# Designing an antibody Fv against a NIPSNAP domain protein

The starting design is an antibody Fv set against a largely helical surface of a NIPSNAP domain-containing protein from Ketogulonicigenium vulgare. All structures and binding effects here are computed, not measured.

Target: MILEITSYTPHDGMAEAVLAHRKRGCDVRAAMGLPRGDVYLLVDGTGPVVRWLCQYPDRAAFDADMAARALSPDFAVQREEMGKLIAGFSREVFTKE

Starting design: VH: QVQLLESGAVLARPGTSVKISCKASGFNFISNLFHWVKQRPGQGLEWIGGNLPLNDKTMYDPKFQGRVTITADTSTSTVFMELSSLRSEDTAVYYCARSENDALAYWGQGTLVTVSS VL: DIQMTQSPSSLSASVGDRVTITCKASQDVYEYLSWYQQKPEKAPKSLIYYIDKLEDGVPSRFSGSGSGTDYTLTISSLQPEDFATYYCLQTLFVILTFGGGTKVEIK

The two are predicted to dock like this:
Amino acid sequence: MILEITSYTPHDGMAEAVLAHRKRGCDVRAAMGLPRGDVYLLVDGTGPVVRWLCQYPDRAAFDADMAARALSPDFAVQREEMGKLIAGFSREVFTKE
Amino acid sequence: QVQLLESGAVLARPGTSVKISCKASGFNFISNLFHWVKQRPGQGLEWIGGNLPLNDKTMYDPKFQGRVTITADTSTSTVFMELSSLRSEDTAVYYCARSENDALAYWGQGTLVTVSS
Amino acid sequence: DIQMTQSPSSLSASVGDRVTITCKASQDVYEYLSWYQQKPEKAPKSLIYYIDKLEDGVPSRFSGSGSGTDYTLTISSLQPEDFATYYCLQTLFVILTFGGGTKVEIK
Repeated sequence: MILEITSYTPHDGMAEAVLAHRKRGCDVRAAMGLPRGDVYLLVDGTGPVVRWLCQYPDRAAFDADMAARALSPDFAVQREEMGKLIAGFSREVFTKE
Repeated sequence: QVQLLESGAVLARPGTSVKISCKASGFNFISNLFHWVKQRPGQGLEWIGGNLPLNDKTMYDPKFQGRVTITADTSTSTVFMELSSLRSEDTAVYYCARSENDALAYWGQGTLVTVSS
Repeated sequence: DIQMTQSPSSLSASVGDRVTITCKASQDVYEYLSWYQQKPEKAPKSLIYYIDKLEDGVPSRFSGSGSGTDYTLTISSLQPEDFATYYCLQTLFVILTFGGGTKVEIK
């Protein structure tokens, strides 16, 4: 089991826009036949306030998802639009123990 | 160990076609995005196109659209690039590469294609 | 298409020097910027992905930085094995674009 977490640091005043945009990103994923994942808002702690989490059965499924995103013009538009709203981005990938 | 092993050097005549190969090992073949990259002698790197073998989806740089065909054979874990209507400016080393983390993390050794009359 | 302009196109440096190479994109490429090293007669080698993440086995003297349209590869103390050509790459869009390269030569 693989867990992907992407984290978004909004520009000042952009937190709601980032949240809404990441939710629309889940719709783009669904249209591509990919898992939607789940969007979270940080309510306690420090760090990026918007996060997206997605689980995959194995490494091959995660790799295929990453490859499908890289070849999608619709997803490239999503990345470009998000880039205008955020000051920071990170991706982390975990194995379930 | 991830490995990309390309086919040997090719000498070709103008107006003909060449098909070169990239055999992959050490990872799940169909789930990974492959790329072809051109480098003319003494020049920089130029992206040609990419392929995802799982669904045979391909994308090409428009500069190569219509002359390049990228395909994959899952039974041999091999990606191919065929370049048609060869010209002298097609003389170059052609690299295959595999994506990881939105970068070209793994590279083949390169295939020299020489186009001469 | 995005243009990626590297500066300088070549430079001469001595072992121990701090070397800085810049890559300028014709528009924002955000986190989708990576760096490659190529030695003569060899395939490129991935150094850095997502602006500042070092590939496994890459020495800590290499670092990346930047945002918007301006990105930098820095070698803090140049070693003999670092004389090579360096390329940036944008992967924001489906059509990928390399910079023109920067050749680092021995002074």

VH lies along the target's helix from A60 to L71, while VL covers L71 through G83 and strand residue F89. VH D102 and VL Y50 both reach target R91.

Numbering is sequential along each chain, and binder residues are marked VH or VL. Each candidate is built on and compared with the reference, the best design so far. Substitutions carry forward only when a candidate becomes the reference.

## 1. VH L54V

What does a shorter side chain do here in CDR-H2?

Prediction: The change is computed to be strongly unfavorable. Leucine only grazes target A64, yet valine leaves no reliable binding pose. So faint a contact does not explain the result.

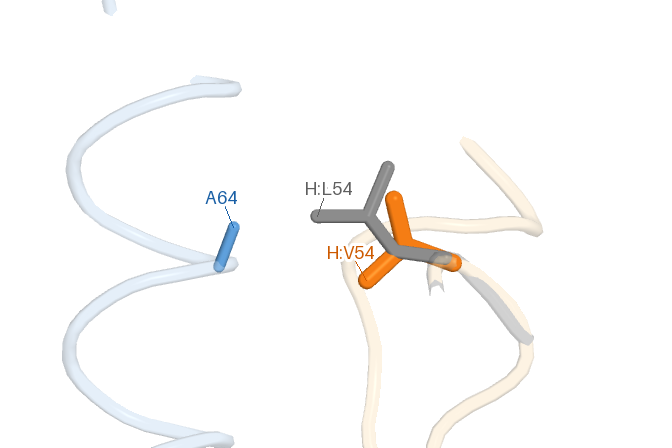
VH L54V beside target A64, with the old side chain gray, the new one orange and target residues blue. Each close-up shows one of several predicted models, with close polar atoms joined by dashes; the description keeps to bonds found in a majority of the models.

## 2. VH N32E

How does an acid fare at this CDR-H1 position?

Prediction: It is expected to hurt badly. Asparagine brushes target D63, and with glutamate the complex cannot be modelled with confidence. Repulsion between two carboxylates is a plausible cause.

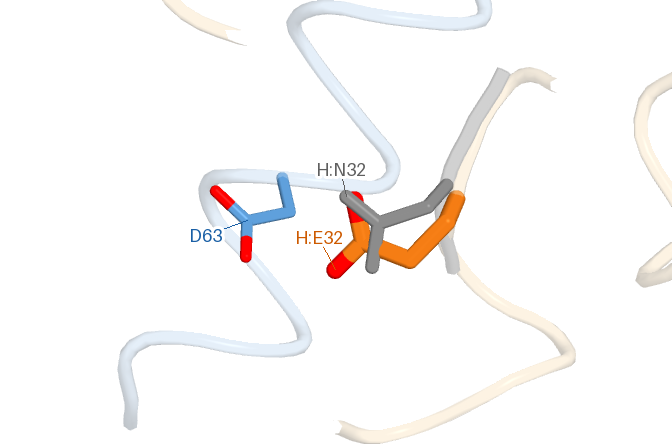
VH N32E near target D63.

## 3. VL E31V

What if a CDR-L1 glutamate becomes valine?

Prediction: This is predicted to boost binding greatly, and the candidate becomes the reference. Both residues rest against target F89. Valine probably suits that aromatic ring better, offering a nonpolar surface with no charge to strip of water.

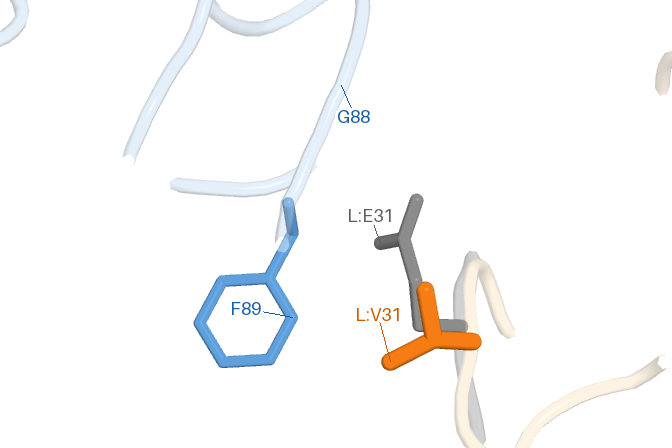
VL E31V with target G88 and F89.

## 4. VH S31F

What happens with an aromatic ring in place of serine?

Prediction: Expect a much weaker binder. Serine nestles against target A60 and A64, and its backbone hydrogen-bonds to that of A64. Phenylalanine yields no dependable pose, perhaps because it is too bulky for so close an approach.

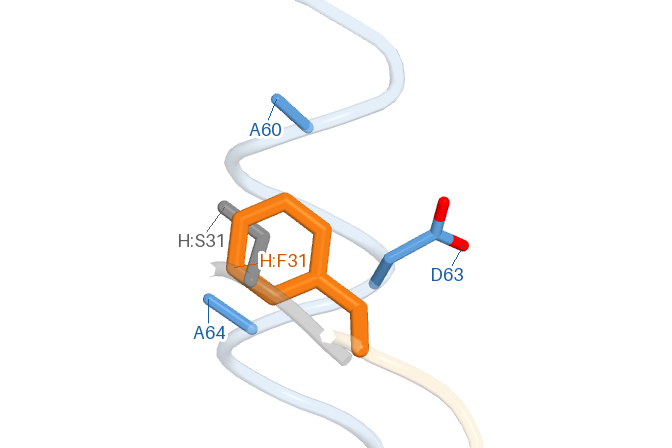
VH S31F with target A60, D63 and A64.

## 5. VH S31L + VH L52Y + VL V94M

How do three larger side chains behave together?

Prediction: They are predicted to diminish binding sharply. In the reference, VH S31 meets target A60 and A64, VH L52 meets A67, and VL V94 meets L71, S72 and P73. The candidate has no convincing pose. Crowding is possible, but no single substitution can be blamed.

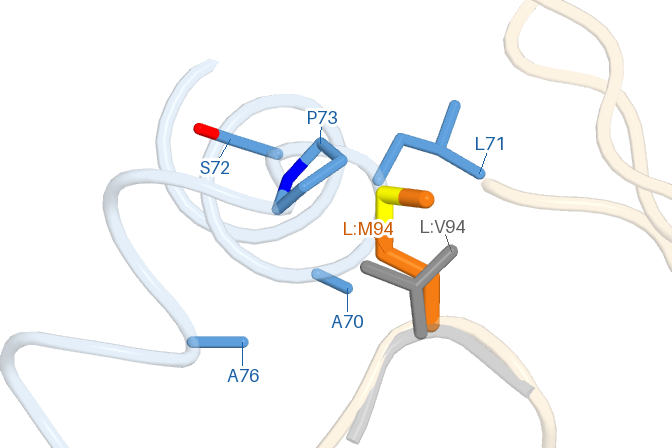
VL V94M laid onto the earlier design's pose, with target L71, S72 and P73.

## 6. VH L52F + VL T91N + VL V94T

What comes of a ring in CDR-H2 and changes to polar side chains in CDR-L3?

Prediction: The set is computed to be highly unfavorable. VH F52 spreads from target A67 to A64 and L71, and VL N91 makes a backbone-mediated hydrogen bond with R79. VH E100 and VH D102 gain salt bridges to R59 and R79. However, VL T94 keeps only L71, and VH L33 loses A67. The lost packing may outweigh the new contacts.

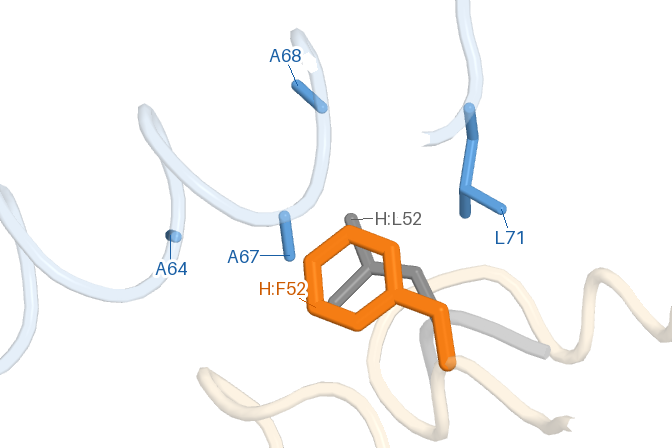
VH L52F with target A64, A67, A68 and L71.

## 7. VL T91I

What does isoleucine do at this CDR-L3 position?

Prediction: It is expected to hurt. Like threonine, it only skims target R79, while VH D102 gains a salt bridge to that arginine. These contacts leave the decline unexplained.

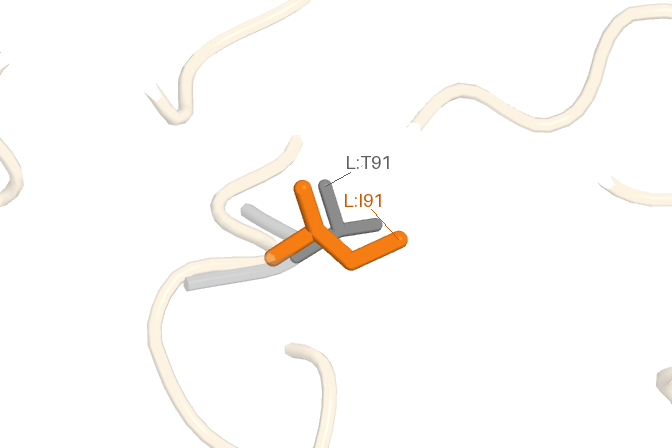
VL T91I, with no target residue close enough to draw.

## 8. VL F93L

Does it matter whether this side chain is aromatic?

Prediction: Computed binding is essentially unchanged, so the reference stays. Phenylalanine leans on target E80, whereas leucine lightly touches A76, R79 and E80, and VL Q27 picks up a hydrogen bond to E80. The ring appears dispensable.

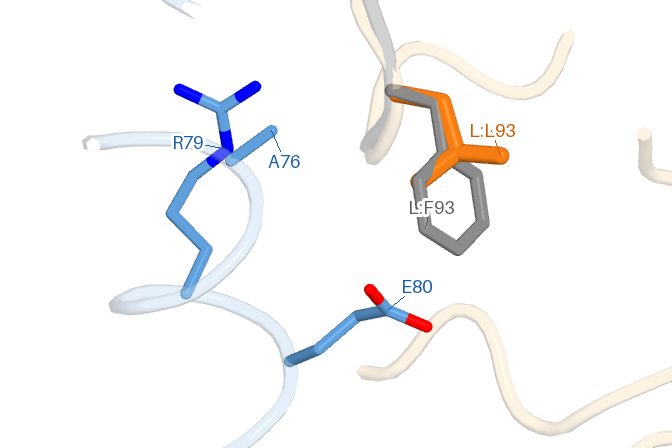
VL F93L with target A76, R79 and E80.

## 9. VH D102L

What if the CDR-H3 aspartate becomes leucine?

Prediction: The result is expected to be a far weaker binder. Aspartate forms a salt bridge with target R91, which leucine cannot do, and no trustworthy pose emerges. That charge pair probably anchors the loop.

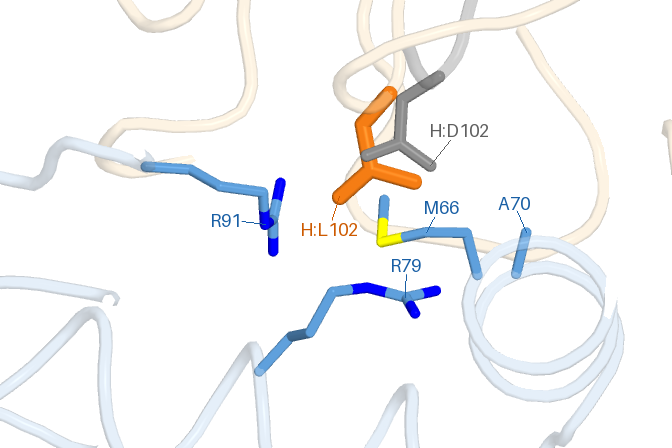
VH D102L with target M66, A70, R79 and R91.

## 10. VL Y30I

How does isoleucine compare with tyrosine in CDR-L1?

Prediction: It is expected to help, and this becomes the reference. Tyrosine contacts target E80 and G83, while isoleucine keeps only G83. A compact nonpolar group may fit better against the helix where glycine leaves it exposed. VH K57 also regains a hydrogen bond to the L71 backbone.

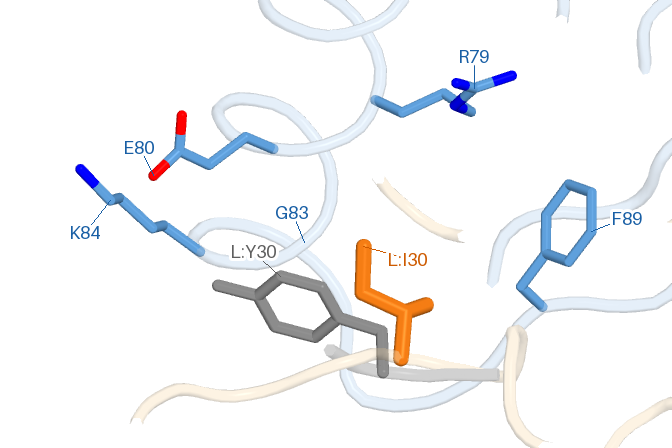
VL Y30I with target E80, G83 and F89.

## 11. VL Y50P

What does proline do in CDR-L2?

Prediction: It is predicted to diminish binding. Tyrosine hydrogen-bonds to target R91, but proline makes no lasting target contact. VL L92 also loses its backbone hydrogen bond with R79. The two losses probably outweigh an added salt bridge from VH D102 to R79.

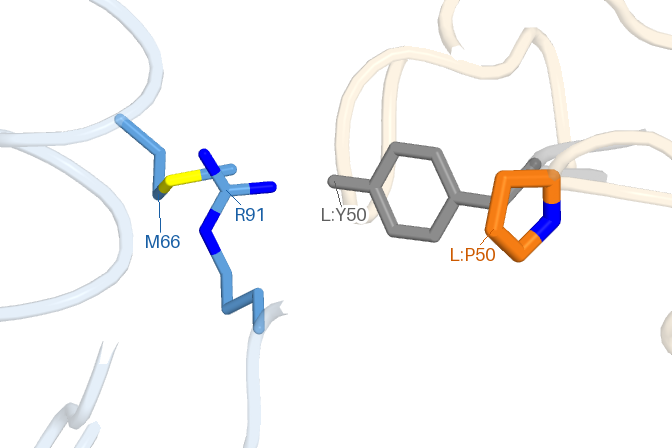
VL Y50P with target M66 and R91.

## 12. VH N28D + VH N32Q + VL F93S

What follows from two CDR-H1 changes and a serine in CDR-L3?

Prediction: The combination is computed to be favorable and becomes the reference. VH D28 stays on target A60. VH Q32 lies against D63 and hydrogen-bonds to it, where asparagine barely reached. VL S93 lets go of E80, which VL L92 now contacts, and VH K57 loses its hydrogen bond to L71. Glutamine's longer, neutral amide plausibly suits D63, but the gain belongs to the set.

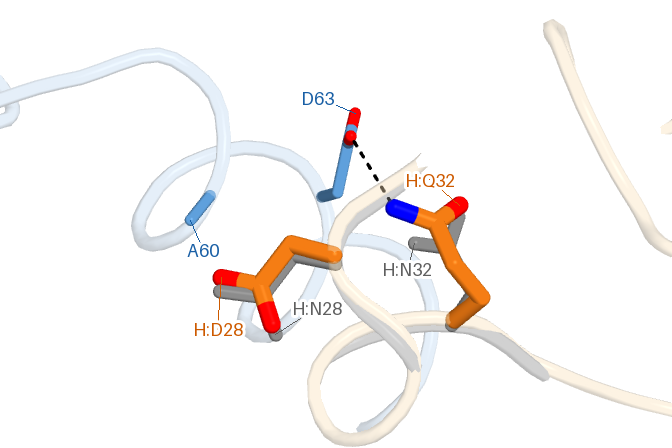
VH N32Q + VH N28D with target A60 and D63.

## 13. VH F34Y

Does an added hydroxyl matter here in CDR-H1?

Prediction: The change is expected to be about neutral and is not kept. Neither ring makes sustained contact with the target, so the hydroxyl probably has little to act on.

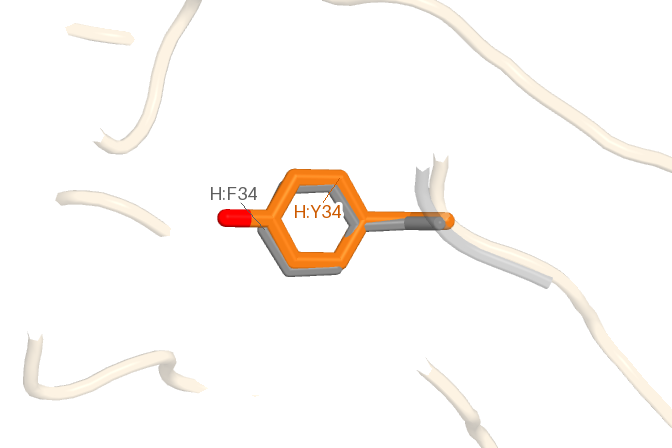
VH F34Y, with no target residue close enough to draw.

## 14. VH N51K

How does a positive charge fare in CDR-H2?

Prediction: Modelled binding holds roughly level, and the reference stands. Asparagine and lysine each just brush target L71, and the charge finds no target partner.

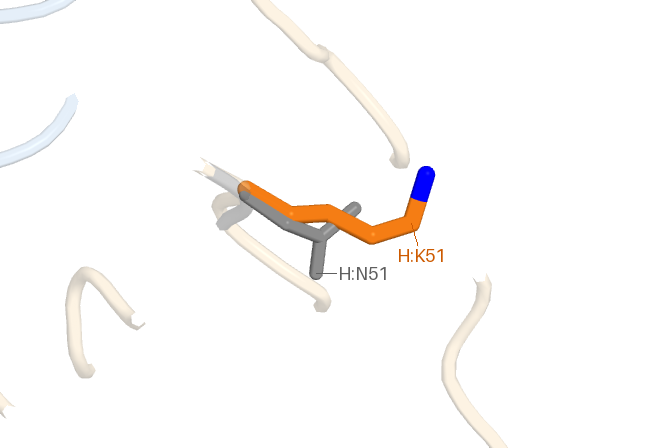
VH N51K, with no target residue close enough to draw.

## 15. VH L52F + VL I30E + VL Y50F

What do two phenylalanines and a glutamate do together?

Prediction: They are expected to hurt severely. VH F52 adds target A64 to its contacts with A67 and A68. VL E30 puts a charge beside G83, and VL F50 touches R91 without the hydroxyl needed for tyrosine's hydrogen bond. Any of these could contribute, and new polar contacts with R79 and E80 do not compensate.

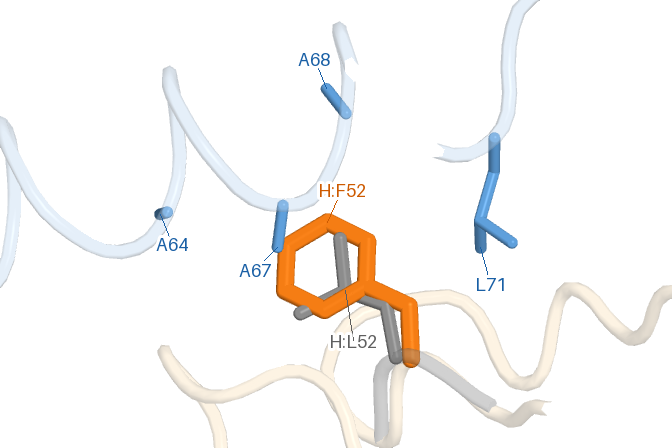
VH L52F with target A64, A67, A68 and L71.

## 16. VH D28E + VH S31L + VH K57R

What happens when three VH side chains grow?

Prediction: This candidate is expected to be a much weaker binder. VH E28 leaves target A60. VH L31 still touches A60 and A64 but loses the backbone hydrogen bond, while VH Q32 loses D63 and VH L52 loses A68. VH R57 adds a hydrogen bond to the L71 backbone. The pattern suggests that CDR-H1 is displaced, consistent with the other enlargements at VH 31.

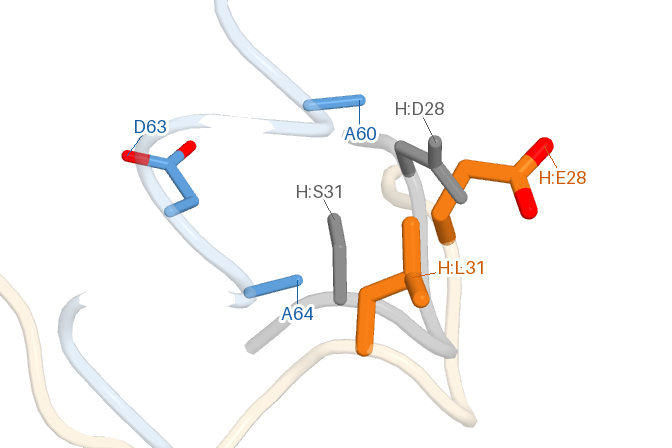
VH S31L + VH D28E with target A60, D63 and A64.

## 17. VH Q32F + VL V31H + VL Y50N

How do two new rings and an asparagine fare?

Prediction: Together they are predicted to diminish binding greatly. VH F32 touches target D63 without a hydrogen bond, VL H31 stays on F89, and VL N50 loses R91. CDR-H1 also gives up contacts with A60 and A67, though VH S31 gains D63. The missing hydrogen bonds are likely contributors, but their effects cannot be separated.

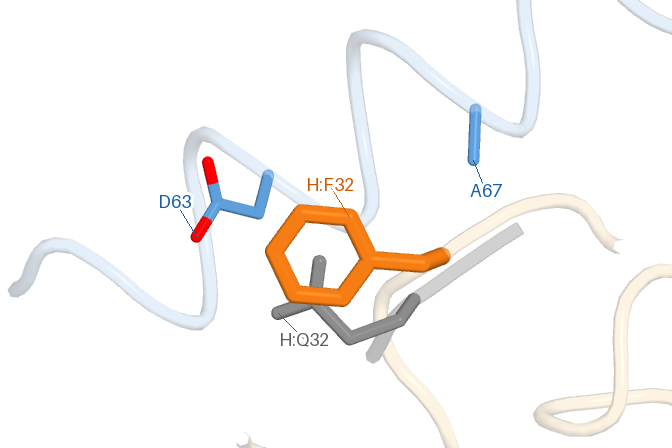
VH Q32F with target D63 and A67.

## What the predictions favor

The best design is candidate 12, carrying VH N28D + VH N32Q + VL Y30I + VL E31V + VL F93S. It is predicted to bind far better than the start, with a confidently modelled interface.

Final design: VH: QVQLLESGAVLARPGTSVKISCKASGFDFISQLFHWVKQRPGQGLEWIGGNLPLNDKTMYDPKFQGRVTITADTSTSTVFMELSSLRSEDTAVYYCARSENDALAYWGQGTLVTVSS VL: DIQMTQSPSSLSASVGDRVTITCKASQDVIVYLSWYQQKPEKAPKSLIYYIDKLEDGVPSRFSGSGSGTDYTLTISSLQPEDFATYYCLQTLSVILTFGGGTKVEIK

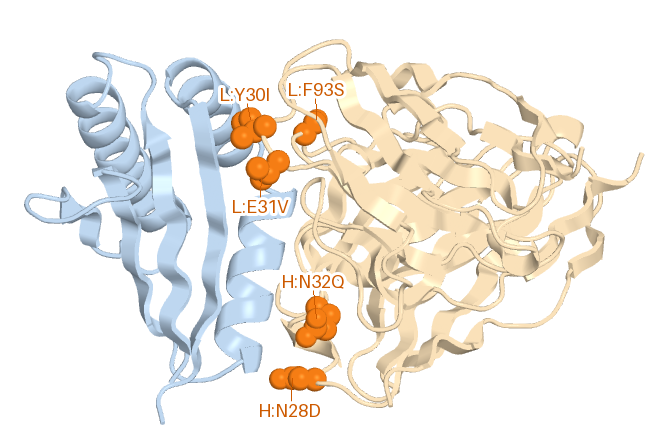
The whole final complex, target pale blue and binder pale orange, with side chains that differ from the start as orange spheres.

The predictions favor compact nonpolar residues at VL 31 and VL 30, facing target F89 and G83. At target R91, they favor an acid at VH 102 and a hydrogen-bonding tyrosine at VL 50. Along the alanine-rich helix, they favor a small serine at VH 31 and leucine at VH 54. Glutamine at VH 32 appears to suit D63, though it is tested only in combination.

The final design also retains nonpolar packing from VH L33, VH L52, VH M59 and VL V94 across target A67 to P73, and from VL Y32 and VL L92 on R79. VL 93, VH 34 and VH 51 tolerate the changes tried.

The predictions argue against bulk at VH 31, glutamate facing D63, isoleucine at VL 91 and losing either partner of R91. Aromatics at VH 52 fare poorly, although never tested alone. Extra contacts are no guarantee: every candidate that gains a salt bridge to R79 is predicted to bind more weakly.